Engineer: The target is large ribosomal subunit protein bL21, with this sequence: MYAIIKTGGKQYRVTEGQMLKVEKLAQDVGQSVKFDDVLMVAAGDELHIGTPSVKDAAVTAEVVDQGRQAKIEIIKFKRRKHHMKRQGHRQDFTAVKITEIALGKAKKEVKTDGA

The starting minibinder is: GYHLMMKLIRFFRRLARERGKKVRIFLQIYPKDGKTVYTLFVVLRDKKGRVQVIIITDVGGEVELNYFTEEEQAVFYFREDDPEIYDVIDYLVQ

In silico complex, binder last:
Amino acid sequence: MYAIIKTGGKQYRVTEGQMLKVEKLAQDVGQSVKFDDVLMVAAGDELHIGTPSVKDAAVTAEVVDQGRQAKIEIIKFKRRKHHMKRQGHRQDFTAVKITEIALGKAKKEVKTDGA
Amino acid sequence: GYHLMMKLIRFFRRLARERGKKVRIFLQIYPKDGKTVYTLFVVLRDKKGRVQVIIITDVGGEVELNYFTEEEQAVFYFREDDPEIYDVIDYLVQ
Repeated sequence: MYAIIKTGGKQYRVTEGQMLKVEKLAQDVGQSVKFDDVLMVAAGDELHIGTPSVKDAAVTAEVVDQGRQAKIEIIKFKRRKHHMKRQGHRQDFTAVKITEIALGKAKKEVKTDGA
Repeated sequence: GYHLMMKLIRFFRRLARERGKKVRIFLQIYPKDGKTVYTLFVVLRDKKGRVQVIIITDVGGEVELNYFTEEEQAVFYFREDDPEIYDVIDYLVQ
């Protein structure tokens, strides 16, 4: 069973137990996060395609790290005021571990058969 | 746009037949931010049960192709009239 989710404008293929880096999320390390923007869920032979998202589906994950690389703040002060950069989003990452892929309507409980 | 999506659908169906793969194709069309968004979902399965997922989004002539397997994913960007998208698809759907 896998899902394609969209978060931070990017798409990710996810499976239960997978670690991946996504665009920064607000949750702290150790907190659970729920991805509601699910484009597709594949459950065996069943394909659930969103229009644009599968509203009854959700992917739950645990935040395992907050990674952030601040751009080197070089002599921006030396530059002209017109050159004051609007700090946009940058390489802010949240590392998560996928804990569950749920289909709201036809979901089956994950049996205790291991992660 | 729609014309590109129809060409891609025909191309994927032909390619799947030639490569002995089952293919399932879904096309979404919806408005967003004053533009029409076209999203093509292509799910290919080979005889060994290996699955390839390709999701192609066209917004305003900017095309984004996302490719997924169990082991890897990739993203490619094209202009709507760039024929190289077909070469990339041909390479990916080995």

Analyst: Every structure and outcome here reflects how a prediction model sees the interface, rather than a laboratory measurement.

Engineer: What does the binder substitution Arg24Leu do in the first round?

Analyst: It makes predicted binding far weaker. Arg24, on the binder's first strand, hydrogen-bonds to the backbone of target Asp45 and lies against target Leu47. With leucine, the model finds no reliable placement for the binder, possibly because that side chain cannot supply the hydrogen bond.

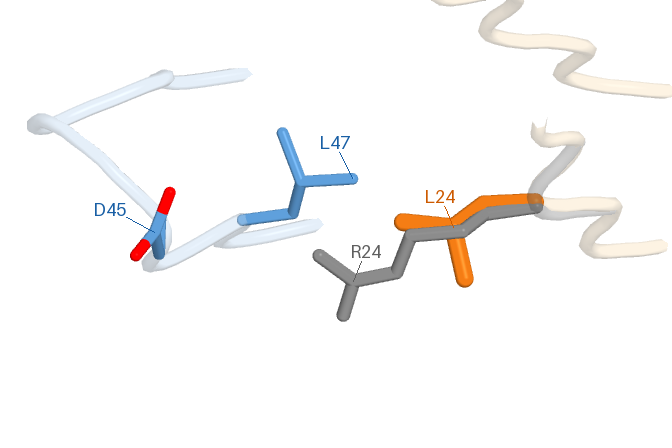
Arg24Leu is overlaid on the earlier pose beside target Asp45 and Leu47, with the old side chain gray, the new one orange and target residues blue. In every panel, a dashed line is a polar contact in that particular model; the description keeps to bonds found in a majority of the models.

Engineer: What about Ile55Val together with Glu70Tyr?

Analyst: The pair comes out far behind the starting design in the prediction. On the third strand, Ile55 rests against target Ile4, whereas the shorter valine only grazes Ile4 and Gln11. Loop position 70 skims target Arg13 with either side chain. The binder shifts, bringing its Val53 against target Ile4. Looser packing at 55 may contribute, but neither substitution is tested alone.

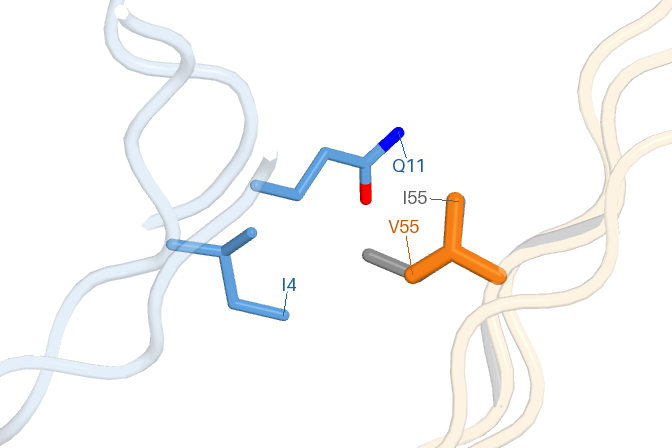
Ile55Val appears with target Ile4 and Gln11, the old binder overlaid on the new pose.

Engineer: How does Lys22Glu fare?

Analyst: It is expected to enhance affinity, so this design becomes the incumbent, the one later rounds build on and are compared with. Neither residue at this first-strand position keeps a steady contact with the target. The charge reverses, but the contacts don't explain the gain.

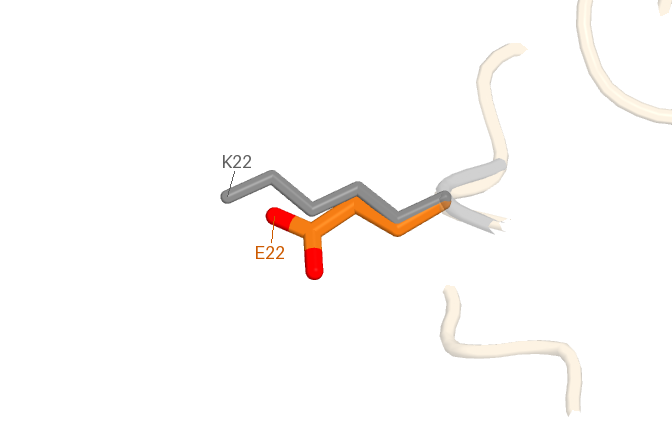
Lys22Glu is shown with the old binder overlaid on the new pose and no target residue near enough to draw.

Engineer: And Phe68Met, on the fourth strand?

Analyst: That variant is predicted to bind more weakly than the incumbent. Methionine meets the same target residues as phenylalanine, namely Ile4, Gln11, Tyr12 and Arg13, though binder Gln28 loses contact with target Thr51. A flat, rigid ring may suit this strand surface better than a flexible chain.

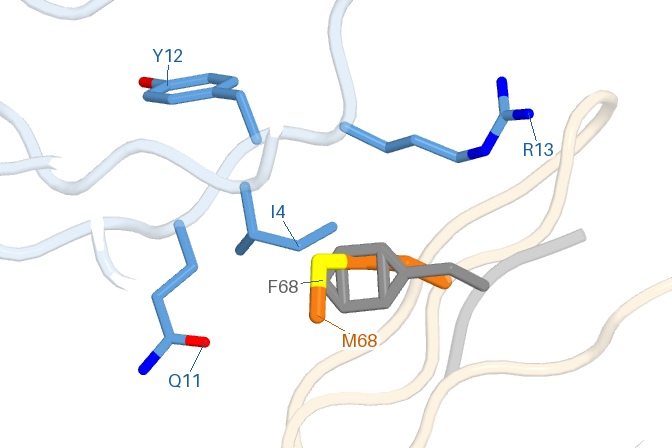
Phe68Met is drawn among target Ile4, Gln11, Tyr12 and Arg13.

Engineer: What happens with Glu70His?

Analyst: By the model, the design is much less likely to bind. The loop glutamate only brushes target Arg13, yet histidine leaves the binder's placement uncertain. Both histidine and the earlier tyrosine remove a negative charge near that arginine, so a longer-range attraction may matter, although no salt bridge appears.

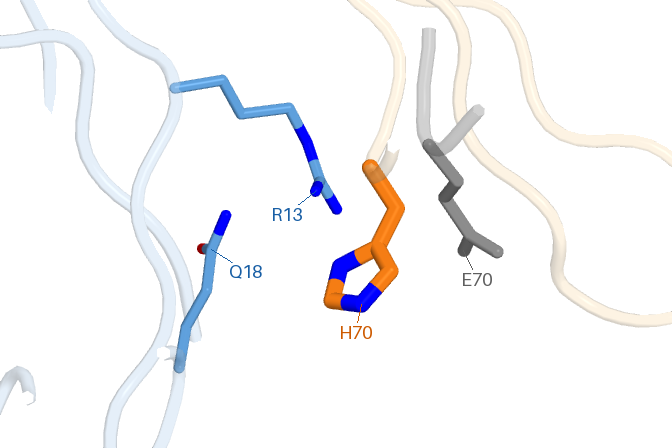
Glu70His is shown with target Arg13 and Gln18.

Engineer: Back on the first strand, what does Phe26Leu do?

Analyst: It is expected to reduce affinity sharply. Phe26 lies across target Leu47 and Ile49, and with leucine no dependable complex emerges. Since leucine is also hydrophobic, the patch probably needs the breadth of the ring as well.

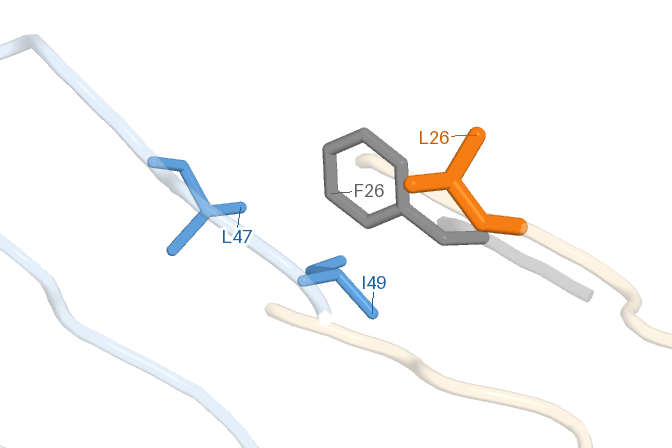
Phe26Leu appears beside target Leu47 and Ile49.

Engineer: How does the round with Glu64Leu go?

Analyst: Predicted binding is far weaker. Glu64, on the fourth strand, has only a glancing contact with target Gln11, and the model cannot place the leucine variant with confidence. So light a contact doesn't explain so large a loss.

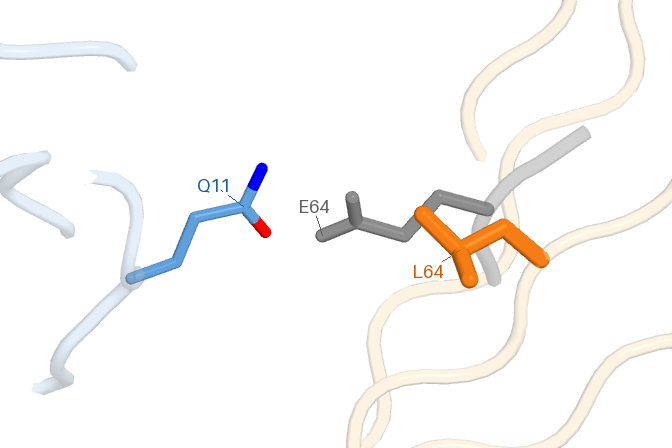
Glu64Leu is drawn with target Gln11.

Engineer: What about Arg24Ser?

Analyst: It falls behind the incumbent in the prediction. The small serine loses the hydrogen bond to target Asp45 and hardly reaches Leu47. Binder Gln28 also leaves target Ile49, and binder Phe41 leaves target Met40. Taken with the leucine variant, this suggests that the position needs both arginine's length and its hydrogen-bonding tip.

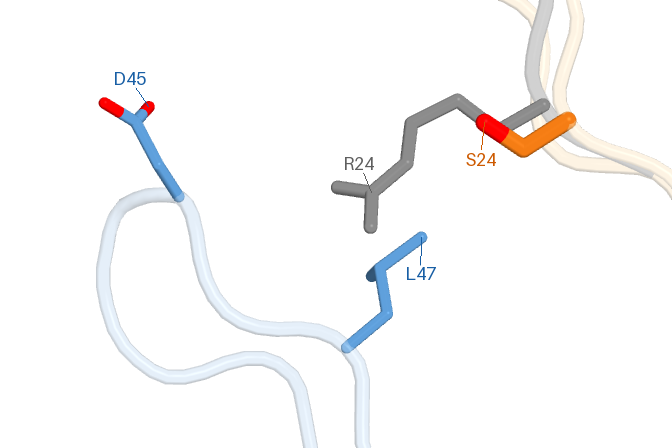
Arg24Ser is shown beside target Asp45 and Leu47.

Engineer: And Phe26Val combined with Ile55Thr?

Analyst: Together they are predicted to bind much more weakly. Val26 keeps target Ile49 but loses Leu47, while Thr55 trades packing against target Ile4 for a hydrogen bond to Gln11. The binder moves: its Gln28 leaves target Ile49 and bonds to the Gly50 backbone, and its Phe41 loses target Met40. The new polar contacts apparently don't repay the lost hydrophobic ones, though the blame can't be divided between the substitutions.

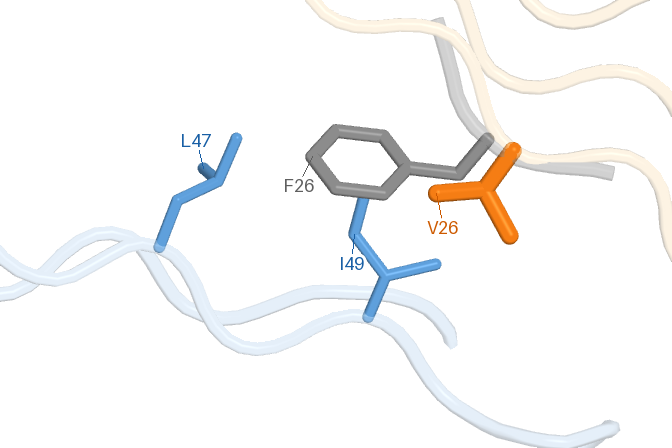
Phe26Val appears with target Leu47 and Ile49.

Engineer: What does Gln28Arg do?

Analyst: The design is predicted to bind more tightly, and Arg28 joins Glu22 in the incumbent. Glutamine at this first-strand position touches target Ile49 and Thr51. Arginine keeps both, adds Gly50 and hydrogen-bonds to its backbone. The pose shifts, and binder Val88 loses target Phe77. The longer side chain plausibly helps by following the target's strand into the adjoining loop, where it can donate a hydrogen bond.

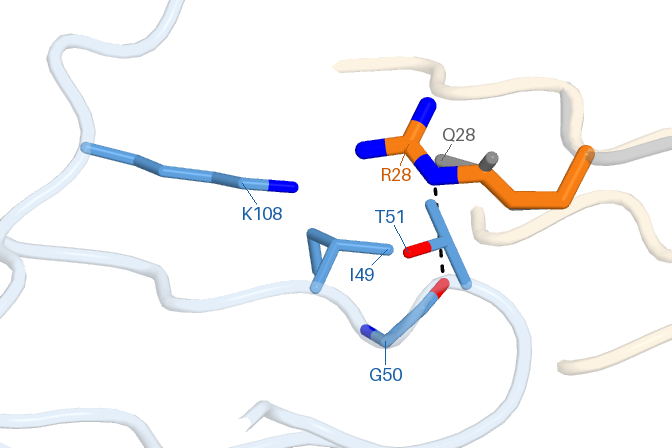
Gln28Arg is drawn with target Ile49, Gly50, Thr51 and Lys108, the old binder overlaid on the new pose.

Engineer: What about Arg13Asn, in the binder's first helix?

Analyst: Predicted binding is about the same, and the incumbent stays. The binder's arginine just grazes target Asp113, while asparagine has no lasting contact. The pose moves, but that fringe contact seems to contribute little.

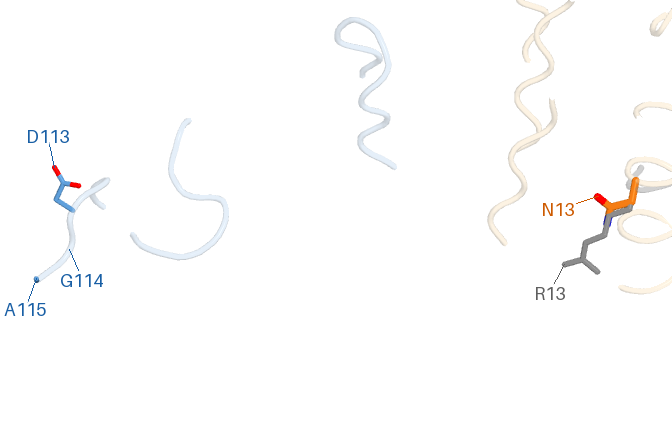
Binder Arg13Asn is shown near target Asp113, Gly114 and Ala115.

Engineer: How does Gln73Ile fare on the fifth strand?

Analyst: It comes out far behind in the prediction. Gln73 hydrogen-bonds to the backbone of target Gln11, whereas isoleucine makes no stable contact. The amide probably secures this edge of the interface in a way a hydrocarbon side chain cannot.

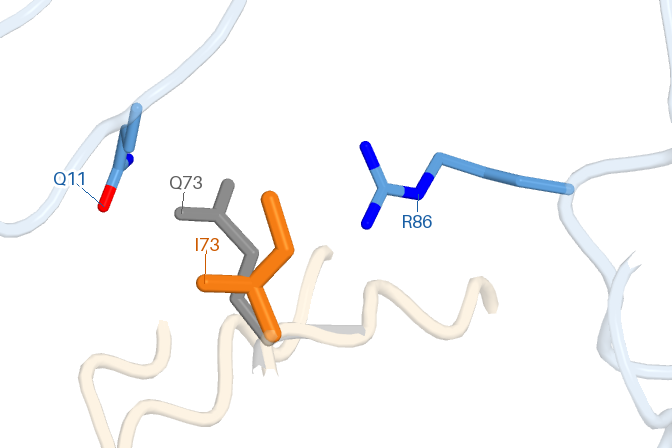
Gln73Ile appears with target Gln11 and Arg86, the old binder overlaid on the new pose.

Engineer: And Asn66Gln?

Analyst: The model makes that design far less likely to bind. Asn66, on the fourth strand, sits against target Gln11, and the glutamine variant has no convincing docked arrangement. The amide is retained with an extra methylene, so the fit may be sensitive to length.

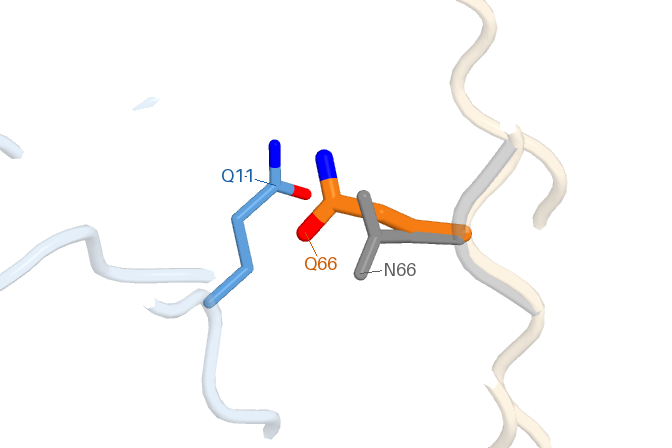
Asn66Gln is overlaid on the earlier pose beside target Gln11.

Engineer: What comes of Val75Pro with Phe76Tyr?

Analyst: Predicted binding is stronger, and both enter the incumbent. Neither fifth-strand position holds a steady target contact before or after. The binder shifts, however, so that its Arg28 hydrogen-bonds to target Thr51 instead of the Gly50 backbone, and its Tyr30 gains contact with Thr51 too. The benefit looks indirect, and neither substitution can be credited alone.

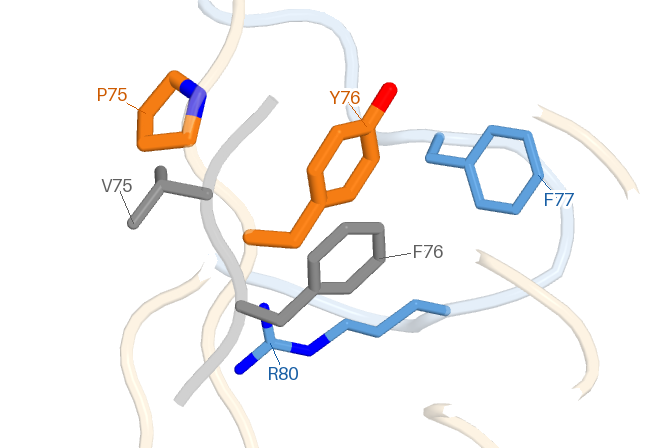
Phe76Tyr and Val75Pro are drawn with target Phe77 and Arg80.

Engineer: What does Val53Phe do on the third strand?

Analyst: It is expected to reduce affinity greatly. Valine nestles against target Tyr2 and Met40. Phenylalanine keeps Met40, leaves Tyr2 and reaches Ile4, Arg13 and Ala42. In the shifted pose, binder Arg28 regains its bond to target Gly50, but binder Phe41 and Val43 lose target Met40, and binder Tyr30 loses target Thr51. The bulky ring seems to make its contacts at its neighbours' expense.

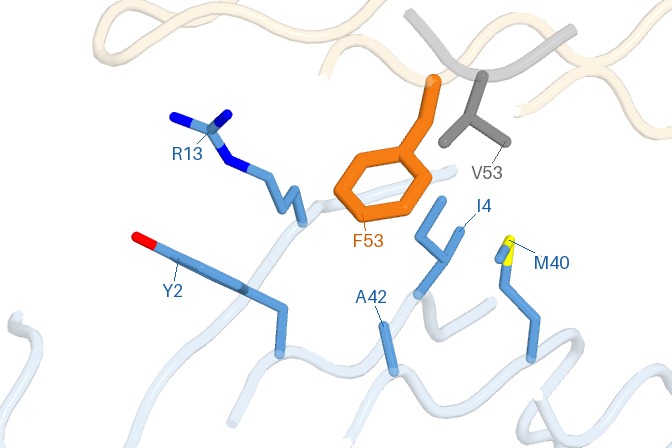
Val53Phe is shown among target Tyr2, Ile4, Arg13, Met40 and Ala42.

Engineer: How about Tyr76Asp?

Analyst: That variant is predicted to bind far more weakly. Aspartate touches target Phe77, where tyrosine has no steady partner, but the pose changes and binder Gln73 loses its hydrogen bonds to the backbone of target Gln11 and Arg13. An aromatic residue at 76, whether phenylalanine or tyrosine, may help hold the fifth strand in position.

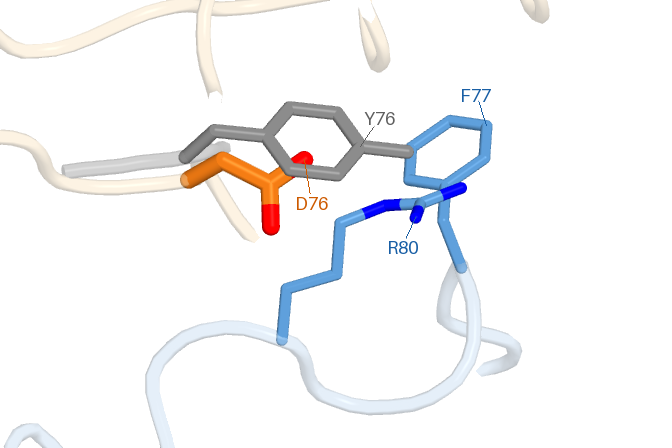
Tyr76Asp appears with target Phe77 and Arg80.

Engineer: What happens in the round with Arg45Met and Glu64Lys?

Analyst: The prediction puts it far behind the incumbent. Arg45, on the binder's second strand, forms a salt bridge with target Asp45, while methionine makes no lasting contact. Position 64 goes from skimming target Gln11 to skimming Gly9. As the binder shifts, its Val51 gains a backbone hydrogen bond to target Arg13, but its Gln73 loses the bond to target Gln11, and its Lys32 approaches the like-charged target Lys6. Poorer charge matching is a plausible cause, though either substitution could be responsible.

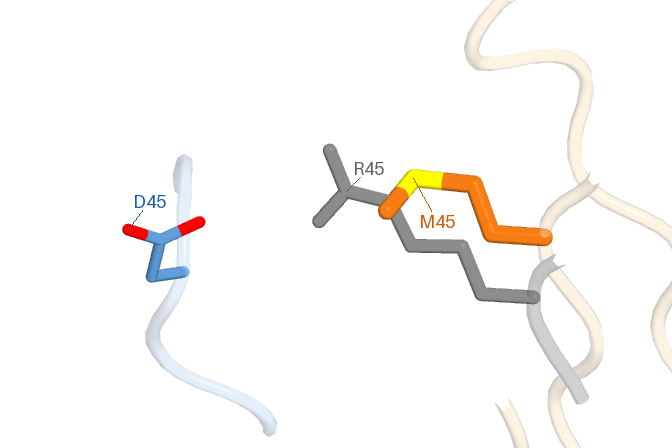
Binder Arg45Met is drawn beside target Asp45.

Engineer: And Tyr2Leu, in the binder's first helix?

Analyst: Expected affinity is essentially unchanged, so the incumbent keeps its tyrosine. The pose shifts, but neither side chain steadily engages the target, which fits a position outside the interface.

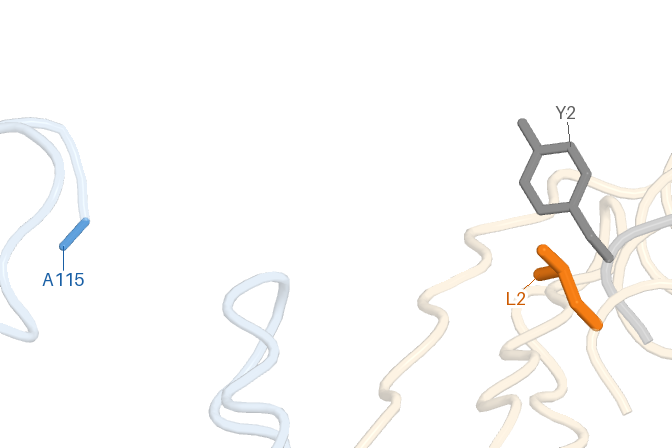
Binder Tyr2Leu is shown with target Ala115.

Engineer: What about Phe41Val with Phe68Leu?

Analyst: Predicted binding is much weaker. On the second strand, Phe41 spans target Leu39, Met40 and Ile49, while valine reaches only Ile49. Leu68 retains target Ile4, Gln11 and Tyr12, but meets Arg13 through a backbone hydrogen bond instead of packing. The shifted binder gains a backbone bond from its Val51 to target Arg13 and a salt bridge from its Glu72 to target Lys10. Meanwhile, its Val53 loses target Met40, its Ile55 loses target Ile4, and its Gln73 loses the bond to target Gln11. Again, polar gains seem unable to replace hydrophobic coverage, though the two substitutions' effects can't be separated.

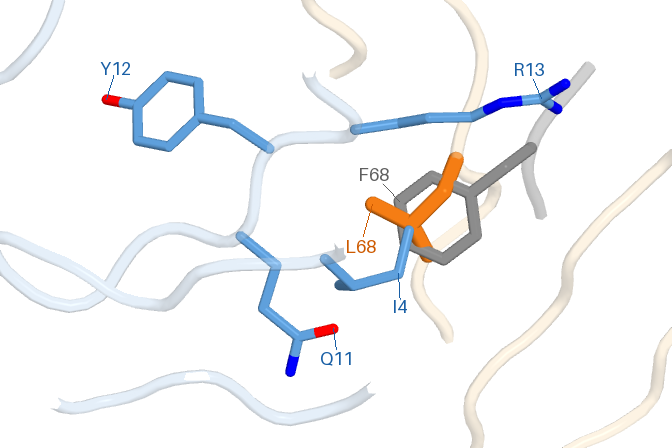
Phe68Leu appears among target Ile4, Gln11, Tyr12 and Arg13.

Engineer: Which design is best overall?

Analyst: The incumbent carrying Lys22Glu, Gln28Arg, Val75Pro and Phe76Tyr. It comes out far ahead of the starting design in the prediction, with a confidently modelled interface. Its sequence is: GYHLMMKLIRFFRRLARERGKEVRIFLRIYPKDGKTVYTLFVVLRDKKGRVQVIIITDVGGEVELNYFTEEEQAPYYFREDDPEIYDVIDYLVQ

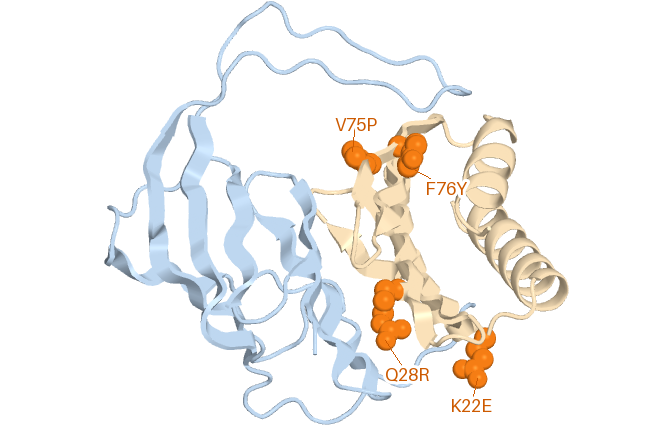
The whole final complex shows the target in pale blue and the binder in pale orange, with side chains that differ from the start as orange spheres.

Engineer: So what does this target want from a binder?

Analyst: The predictions favor a sheet that covers the target's hydrophobic strand residues with well-sized side chains. That means aromatic rings at binder 26 and 41, over the target's Leu39, Met40, Leu47 and Ile49, and at binder 68, over target Ile4 and Gln11 through Arg13. The binder's branched Val43, Val53 and Ile55 fill in between, and its Tyr30 covers target Thr51 and Pro52.

Around that core, they favor polar groups with suitable reach. Arginines at binder 24 and 45 engage target Asp45, and another at 28 reaches the target's loop at Gly50 and Thr51. Binder Gln73 bonds to the backbone of target Gln11 and Arg13, while the short binder Asn66 rests against that same Gln11. They also favor keeping the binder's glutamates at 22, 64 and 70 and its Pro75 and Tyr76 pair, although direct contacts explain little there.

The changes to avoid, by the model, are shrinking the interface rings, crowding position 53 and removing the polar anchors. A new contact is no assurance of stronger predicted binding when the shift that comes with it pulls the established core apart.